# Lipocalin-like protein from Chitinophaga: a minibinder worked through substitution by substitution

The target is a lipocalin-like protein from Chitinophaga.

Target sequence: MKITRALTFLAGIALFAACSKDDDQPPTDVAISGKWNMVAQYRTYTDNGTKDTVHYAVDVNYWIFEPNEGKIFQMKNAQPDTVFYKLIDGNTKVVTAVDDEFIFQADTLSILSLENNQMKLEGNYTTPYQFKVIYQFGK

Starting binder: MSFEEILEVIEEVLEYISDFEFDDERIEITLDNGYKITFSRYYNDDNRIINIRLSPPDGSPEGINYIAPLNPESLIEVLEEIEEEIE

Backbone model:
Amino acid sequence: MKITRALTFLAGIALFAACSKDDDQPPTDVAISGKWNMVAQYRTYTDNGTKDTVHYAVDVNYWIFEPNEGKIFQMKNAQPDTVFYKLIDGNTKVVTAVDDEFIFQADTLSILSLENNQMKLEGNYTTPYQFKVIYQFGK
Amino acid sequence: MSFEEILEVIEEVLEYISDFEFDDERIEITLDNGYKITFSRYYNDDNRIINIRLSPPDGSPEGINYIAPLNPESLIEVLEEIEEEIE
Repeated sequence: MKITRALTFLAGIALFAACSKDDDQPPTDVAISGKWNMVAQYRTYTDNGTKDTVHYAVDVNYWIFEPNEGKIFQMKNAQPDTVFYKLIDGNTKVVTAVDDEFIFQADTLSILSLENNQMKLEGNYTTPYQFKVIYQFGK
Repeated sequence: MSFEEILEVIEEVLEYISDFEFDDERIEITLDNGYKITFSRYYNDDNRIINIRLSPPDGSPEGINYIAPLNPESLIEVLEEIEEEIE
């Protein structure tokens, strides 16, 4: 049996829900769980305002949030990795790290939006350069 | 994909190529309108991912990278998207 999937780049077409009710939204810790394809990274260098964009084909870069273990499985451009995560600051931020004490390679990402099929995370970095990244995900 | 297979796809999809430059690590295409397209493998060992960077003709450091599986169909899809982007 052949599984025919169009190899597509997500064009970033997102139609806003015309009508939504807040009581249909799951809690953040439930809503963030599962597989998210990274569609794009939008990077802005704070010193000079330069912008850099990366687009990802489907299944090239994705994160699978496993809430029971507090881990994210990441496929990072054909390289698998696993990190620990937790939600902080009233579930408005995701912290990731390579260890379960969140000491090494810790990264704190603000949840800018989280819907059934779209998520945006924001990272702000100062080393080696000052820049901001918007991580755009889809389901 | 071999280097030769990548070049064949490039020549089949892209129109108005004014220059080719290449070495062991990358292929750089310059189009008649001044845009540059740079192909580089994302990982050295058993690479299955390609990075394709579209650079504007005005020397701006801003560009767009496309990260895709290294195969003919994905390469064609990226190049067709690039053609739409620069029109």

Everything below, structures and binding outcomes alike, is calculated by models; none of it has been measured at the bench.

## N51F / P61K / I67V

This candidate changes three binder residues: N51 and I67, both on strands, and P61 in a loop. Predicted binding is stronger, so all three substitutions carry forward into the incumbent. N51 has no steady target contact, and F51 only grazes the target's N77. P61 packs against T50, while K61 lightly touches T50, K51 and D52. V67 keeps the backbone hydrogen bonds to H55 and A57 and the packing on Y56 and V60, but gives up V54. The binder also shifts: the side chains of N44 and N65 now hydrogen-bond to the backbones of A78 and T53, while E62 loses its bond to the backbone of K51. A lysine near the acidic D52 is a plausible help, but the three changes can't be separated.

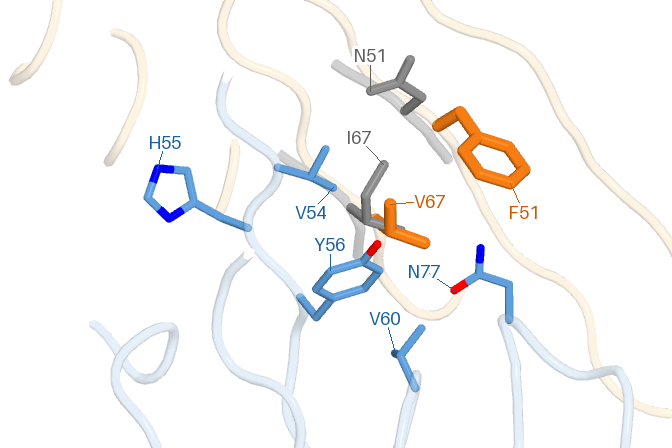
Close-up of N51F and I67V, with the old side chains gray, the new ones orange, and target residues V54, H55, Y56, V60 and N77 blue. Dashes in these pictures mark polar contacts in a single prediction; a bond that most other predictions lack is treated as absent in the text.

## N47L / R53K / E84Y

Here the substitutions fall in a loop (N47), on a strand (R53) and on the second helix (E84). Predicted binding is much weaker, and the incumbent stays. In the incumbent, N47 packs on the target's A78 and R53 forms a salt bridge with D52, while E84 touches nothing steadily. The model can't place the new binder reliably, so there are no new contacts to read. Lysine keeps the positive charge of arginine, so loss of charge at 53 can't be the explanation, and the bundle leaves the culprit open.

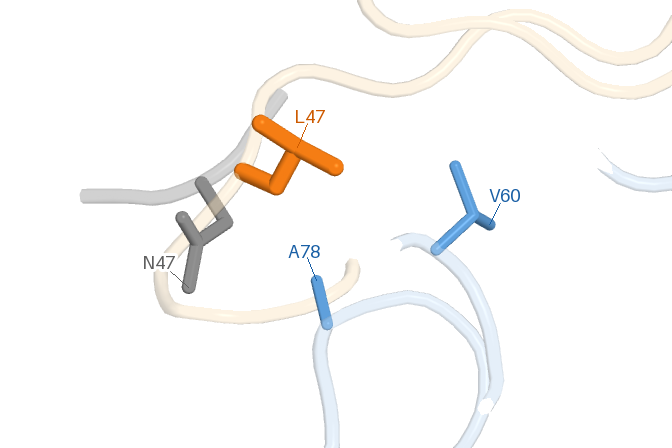
Close-up of N47L, laid onto the earlier design's pose, with target residues V60 and A78.

## E80Y

E80 sits on the binder's second helix, and this candidate swaps its acid for a large aromatic. Predicted binding is essentially unchanged, so the incumbent stays. Neither E80 nor Y80 makes a steady contact with the target. The simplest inference is that a bulky ring adds little where it has no steady partner.

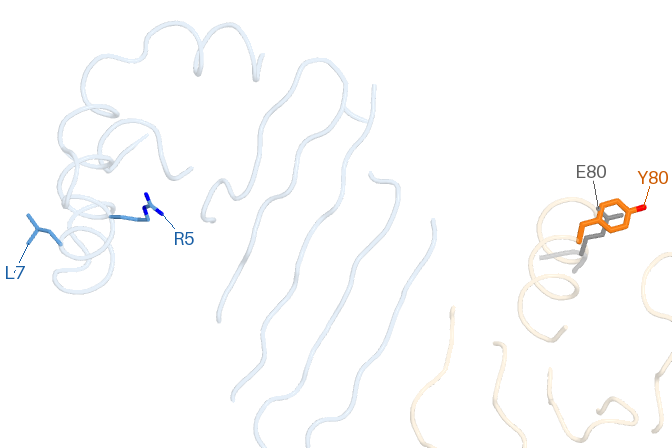
Close-up of E80Y, with target residues R5 and L7.

## E77A

This candidate trims another acid on the second helix down to a methyl group. Predicted binding holds level, and E77 remains in the incumbent. E77 has no steady target contact; A77 brushes the target's A6 and no more. Losing a charge that isn't paired with anything probably costs little.

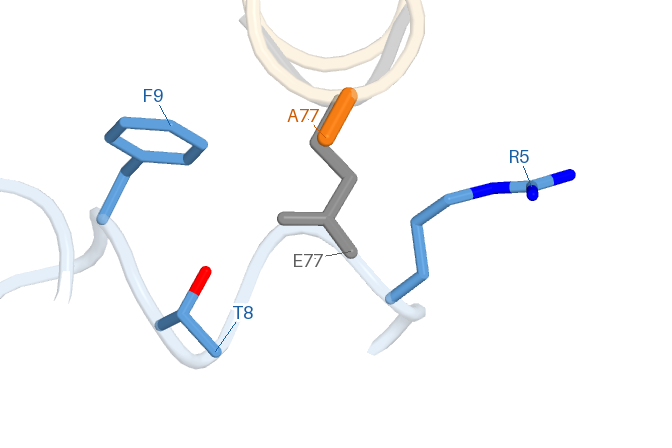
Close-up of E77A, with target residues R5, T8 and F9.

## E81D

One helix position is altered, and it keeps its negative charge on a shorter side chain. There is no real change in predicted binding, so the substitution isn't adopted. Position 81 lacks a steady target contact before and after, which fits the flat result.

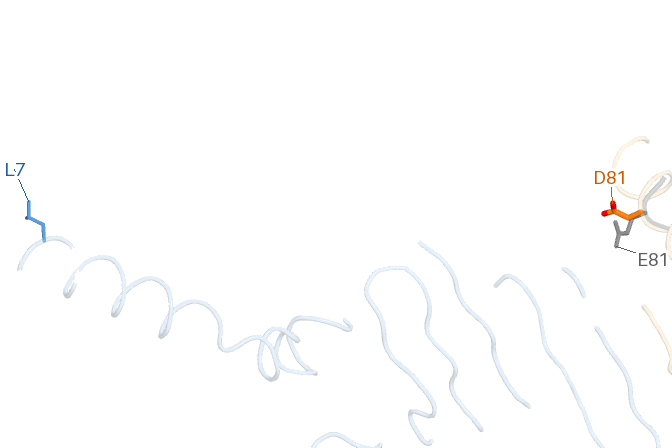
Close-up of E81D, with target residue L7.

## N65K

N65 lies on the binder strand that pairs with the target's T53–H55 stretch. Changing it to lysine makes predicted binding much weaker, and the incumbent stays. N65 does a lot of work: its side chain hydrogen-bonds to D52 and to the backbone of T53, its backbone bonds with T53 and H55, and it packs on V54. With K65 no dependable placement emerges, so the fate of each contact is unknown. Charge alone would suggest that lysine suits D52, so the contacts don't explain the size of this loss.

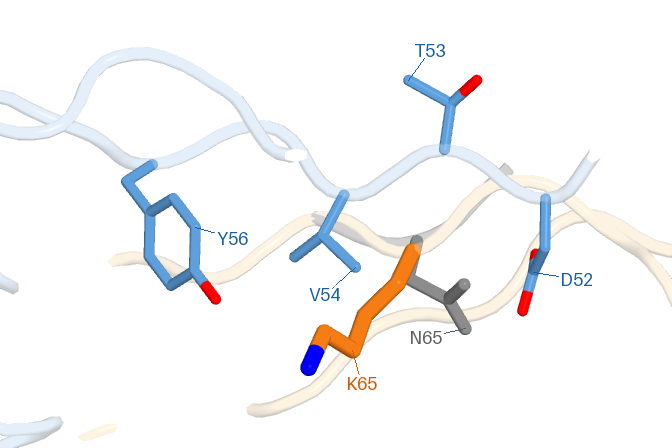
Close-up of N65K, laid onto the earlier design's pose, with target residues D52, T53, V54 and Y56.

## I64Y / E80K / E81D

This candidate joins a strand substitution, I64Y, to two on the second helix. Predicted binding is weaker, and none of the three is kept. I64 lightly touches the target's D52, T53 and H55, whereas Y64 reaches only T53, and lightly. Positions 80 and 81 still make no steady contact. E81D is neutral on its own, which leaves I64Y, E80K or their combination. The reduced contact at 64 is a possible reason, not an isolated one.

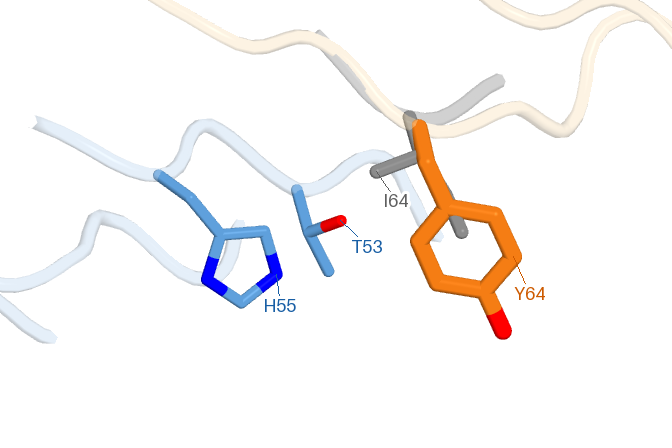
Close-up of I64Y, with target residues T53 and H55.

## N65E / E77R / E81G

Position 65 changes again, this time to an acid, alongside two helix substitutions. Predicted binding is about the same as the incumbent's, which stays in place. E65 keeps the backbone hydrogen bonds to T53 and H55 and the packing on V54, but the side-chain bonds to D52 and the backbone of T53 disappear. R77 and G81 have no steady target contact. The preserved strand pairing may be what holds the result level, although the helix changes could mask a small effect.

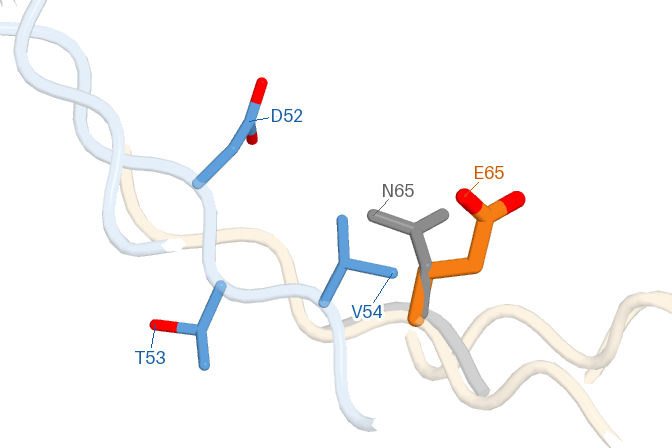
Close-up of N65E, with target residues D52, T53 and V54.

## N47G / R53H / K61L

Two loop residues, N47 and K61, change together with R53 on its strand. Predicted binding is much weaker, and the incumbent is retained. The contacts at stake are N47's packing on A78, R53's salt bridge with D52, and K61's light touches on T50, K51 and D52. The modelled complex is too uncertain to show what replaces them. Weakening the positive charge facing D52 is a reasonable suspect, but no single substitution can be blamed.

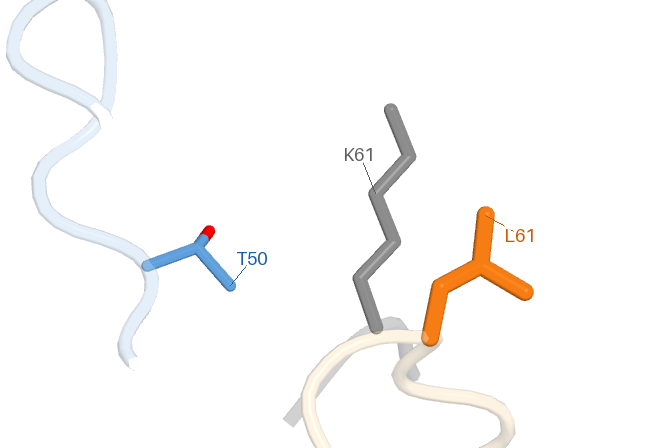
Close-up of K61L, laid onto the earlier design's pose, with target residue T50.

## E77S

Helix position 77 now takes a small polar side chain. Predicted binding doesn't move appreciably, so the incumbent keeps E77. Neither glutamate nor serine has a steady target contact here, which is consistent with a site that has little say in binding.

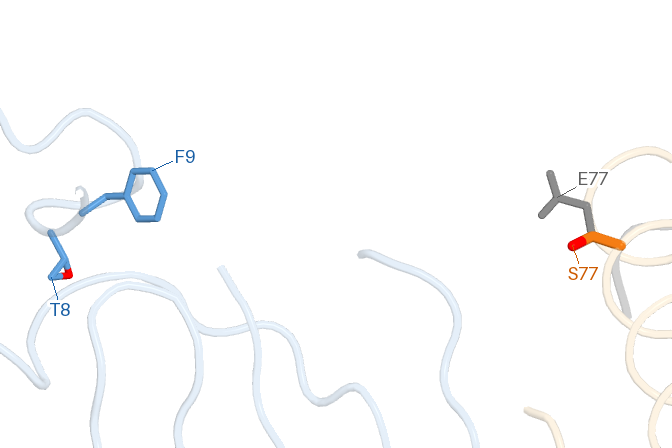
Close-up of E77S, with target residues T8 and F9.

## Y42W / N44K / A68S

Two loop residues and one strand residue change at once. Predicted binding is much weaker, and the incumbent stands. Y42 hydrogen-bonds to the target's Q79, the side chain of N44 bonds to the backbone of A78, and A68 lightly touches A57 and V60. No trustworthy arrangement appears for the new side chains. Swapping both polar loop residues may upset the contacts with Q79 and A78, but the candidate doesn't show which change matters.

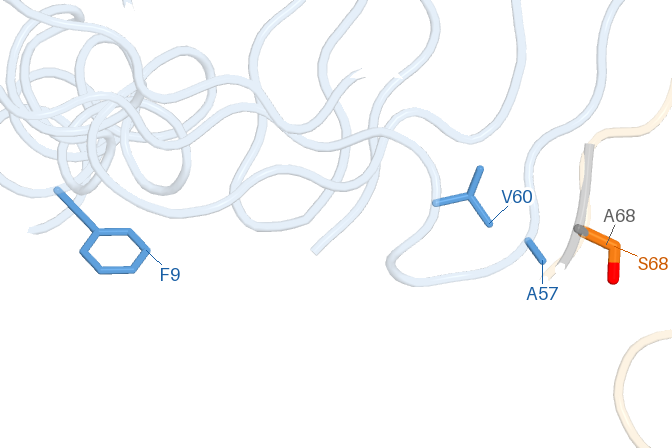
Close-up of A68S, with target residues F9, A57 and V60.

## G63F

G63 is on the strand beside the target's K51–T53, and this candidate gives it a large aromatic side chain. Predicted binding is far stronger, and G63F joins the incumbent. The glycine offers only a backbone hydrogen bond to T53. F63 keeps that bond, adds another to the backbone of K51, and packs on T50 and D52. Nearby, K61 now packs on G49, hydrogen-bonds through its side chain to the backbone of N48, and pairs backbone to backbone with K51. As the only substitution, G63F earns the credit, most likely because the ring covers surface that glycine leaves bare.

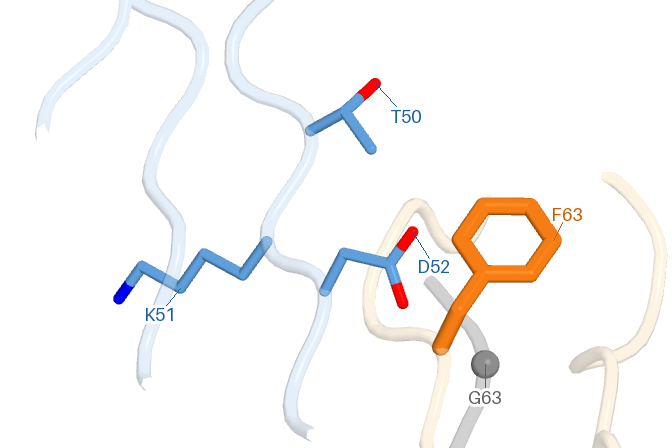
Close-up of G63F, with target residues T50, K51 and D52.

## D46N

This loop substitution removes a negative charge while barely altering size. Predicted binding is about level, so D46 stays. Neither version has a steady target contact. K61 no longer packs on G49, yet that loss carries no clear penalty.

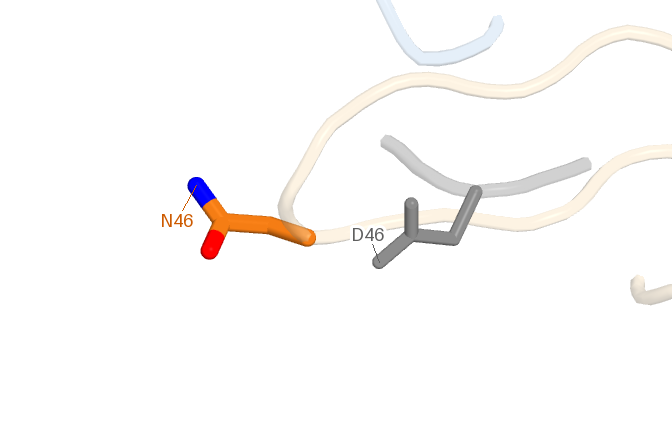
Close-up of D46N, with the old binder laid onto the new pose and no target residue near enough to be drawn.

## R41Y / D46N / Y66F

D46N returns with two strand substitutions, R41Y and Y66F. Predicted binding is again much the same, and the incumbent is untouched. Positions 41 and 46 lack steady target contacts in both versions. Y66 packs on the target's H55, and so does F66, which suggests that the aromatic ring matters more here than the hydroxyl. K61's packing on G49 is lost, as it is with D46N alone.

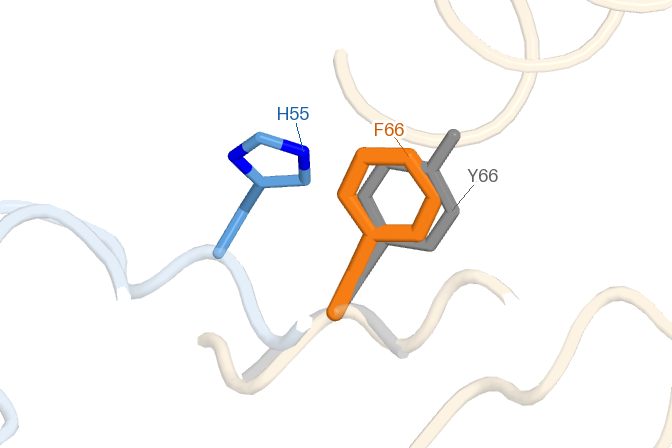
Close-up of Y66F, with target residue H55.

## K36E / A68I / E81G

Strand residues K36 and A68 change along with helix residue E81. There is no meaningful shift in predicted binding, and the incumbent stays. A68 only grazes A57 and V60, while the larger I68 packs properly on A57. Positions 36 and 81 have no steady target contact either way. The extra greasy contact brings no visible gain, and the contacts alone don't say why.

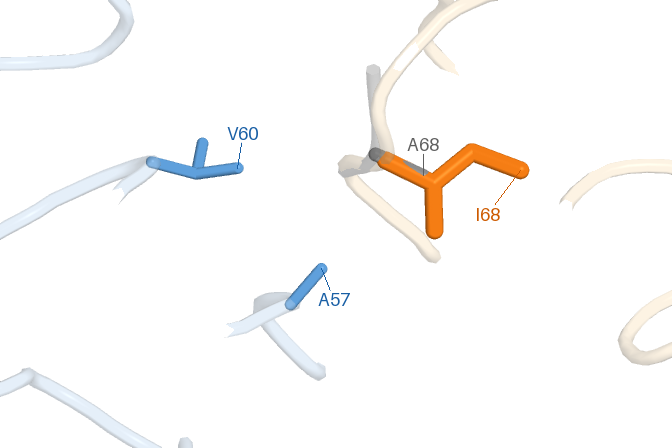
Close-up of A68I, with target residues A57 and V60.

## I49M / F63L / V67H

All three substitutions fall on binder strands at the interface. Predicted binding is much weaker, and the incumbent stays. I49 packs on V60, but M49 has no steady contact. F63 loses its packing on T50 and D52 and its backbone bonds to K51 and T53; L63 packs on N48 instead. V67 gives up its bonds to H55 and A57 and its packing on Y56 and V60, while H67 packs on R43 and F131 and hydrogen-bonds to Y45. The binder sits differently on the target. Losing the strand pairing probably hurts, but the blame is shared among three changes.

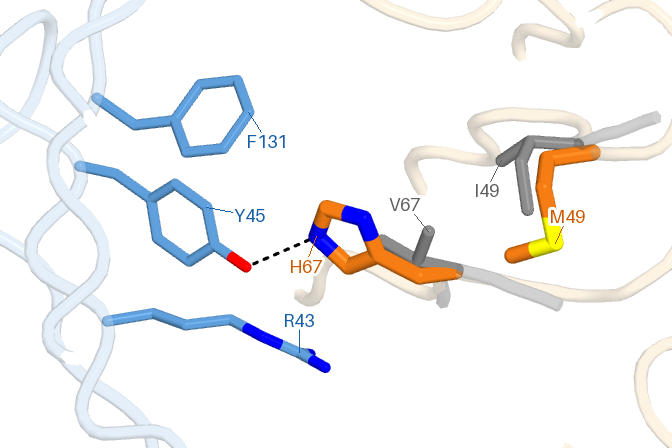
Close-up of I49M and V67H, with the old binder laid onto the new pose and target residues R43, Y45 and F131.

## I49V

I49 is tried alone with a slightly smaller branched side chain. Predicted binding stays about the same, so I49 is kept. I49 packs on V60; V49 packs on V60, N77 and A78. V67 also gains packing on N77, while K61 loses G49. Both side chains are compact and greasy, which probably explains why they are interchangeable here.

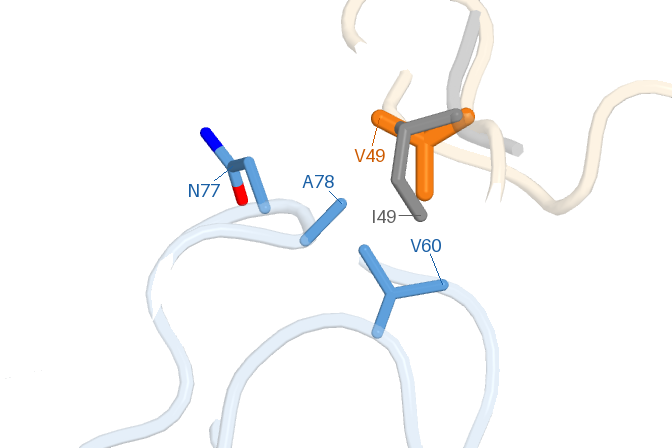
Close-up of I49V, with the old binder laid onto the new pose and target residues V60, N77 and A78.

## The final design

The last incumbent is the best design overall: the starting binder plus N51F, P61K, I67V and G63F. Its predicted binding is far stronger than the start's.

Final binder: MSFEEILEVIEEVLEYISDFEFDDERIEITLDNGYKITFSRYYNDDNRIIFIRLSPPDGSKEFINYVAPLNPESLIEVLEEIEEEIE

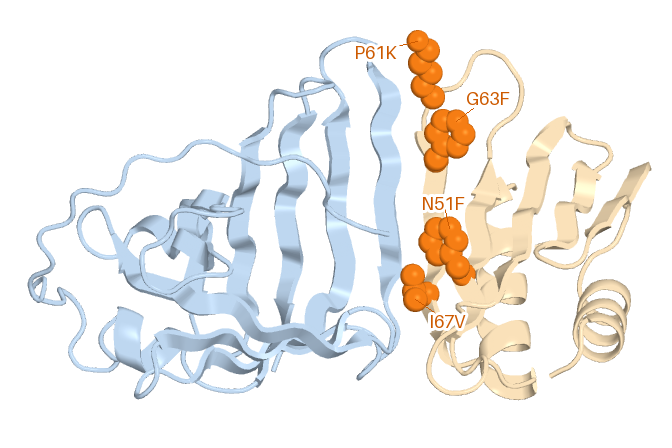
The whole final complex, with the target pale blue, the binder pale orange, and the side chains that differ from the start shown as orange spheres.

## What this target wants from a binder

The predictions favor a binder strand, residues 62 to 67, laid along the target's K51–A57 with its backbone hydrogen bonds intact. Position 63 wants a large aromatic: phenylalanine in place of glycine is the clearest single gain. Position 67 suits a compact greasy side chain such as valine, and position 49 accepts isoleucine or valine. Methionine at 49, leucine at 63 and histidine at 67 fail together, so each is only a suspect.

Position 65 works with asparagine and apparently tolerates glutamate, but lysine is a poor choice. Position 66 does well with an aromatic ring, with or without the hydroxyl; nothing else is tried there. Around D52, R53 and K61 offer fitting positive charge. Keeping both is sensible, though their replacements were only ever tested in bundles. The same caution applies to the polar loop residues Y42, N44 and N47, which meet the target around N77–Q79.

The second helix offers little leverage: positions 77 and 81 accept several side chains without a clear change, and tyrosine at 80 adds nothing. Effort is better spent on the strand, avoiding changes that disturb its pairing and treating tyrosine at 64 with suspicion.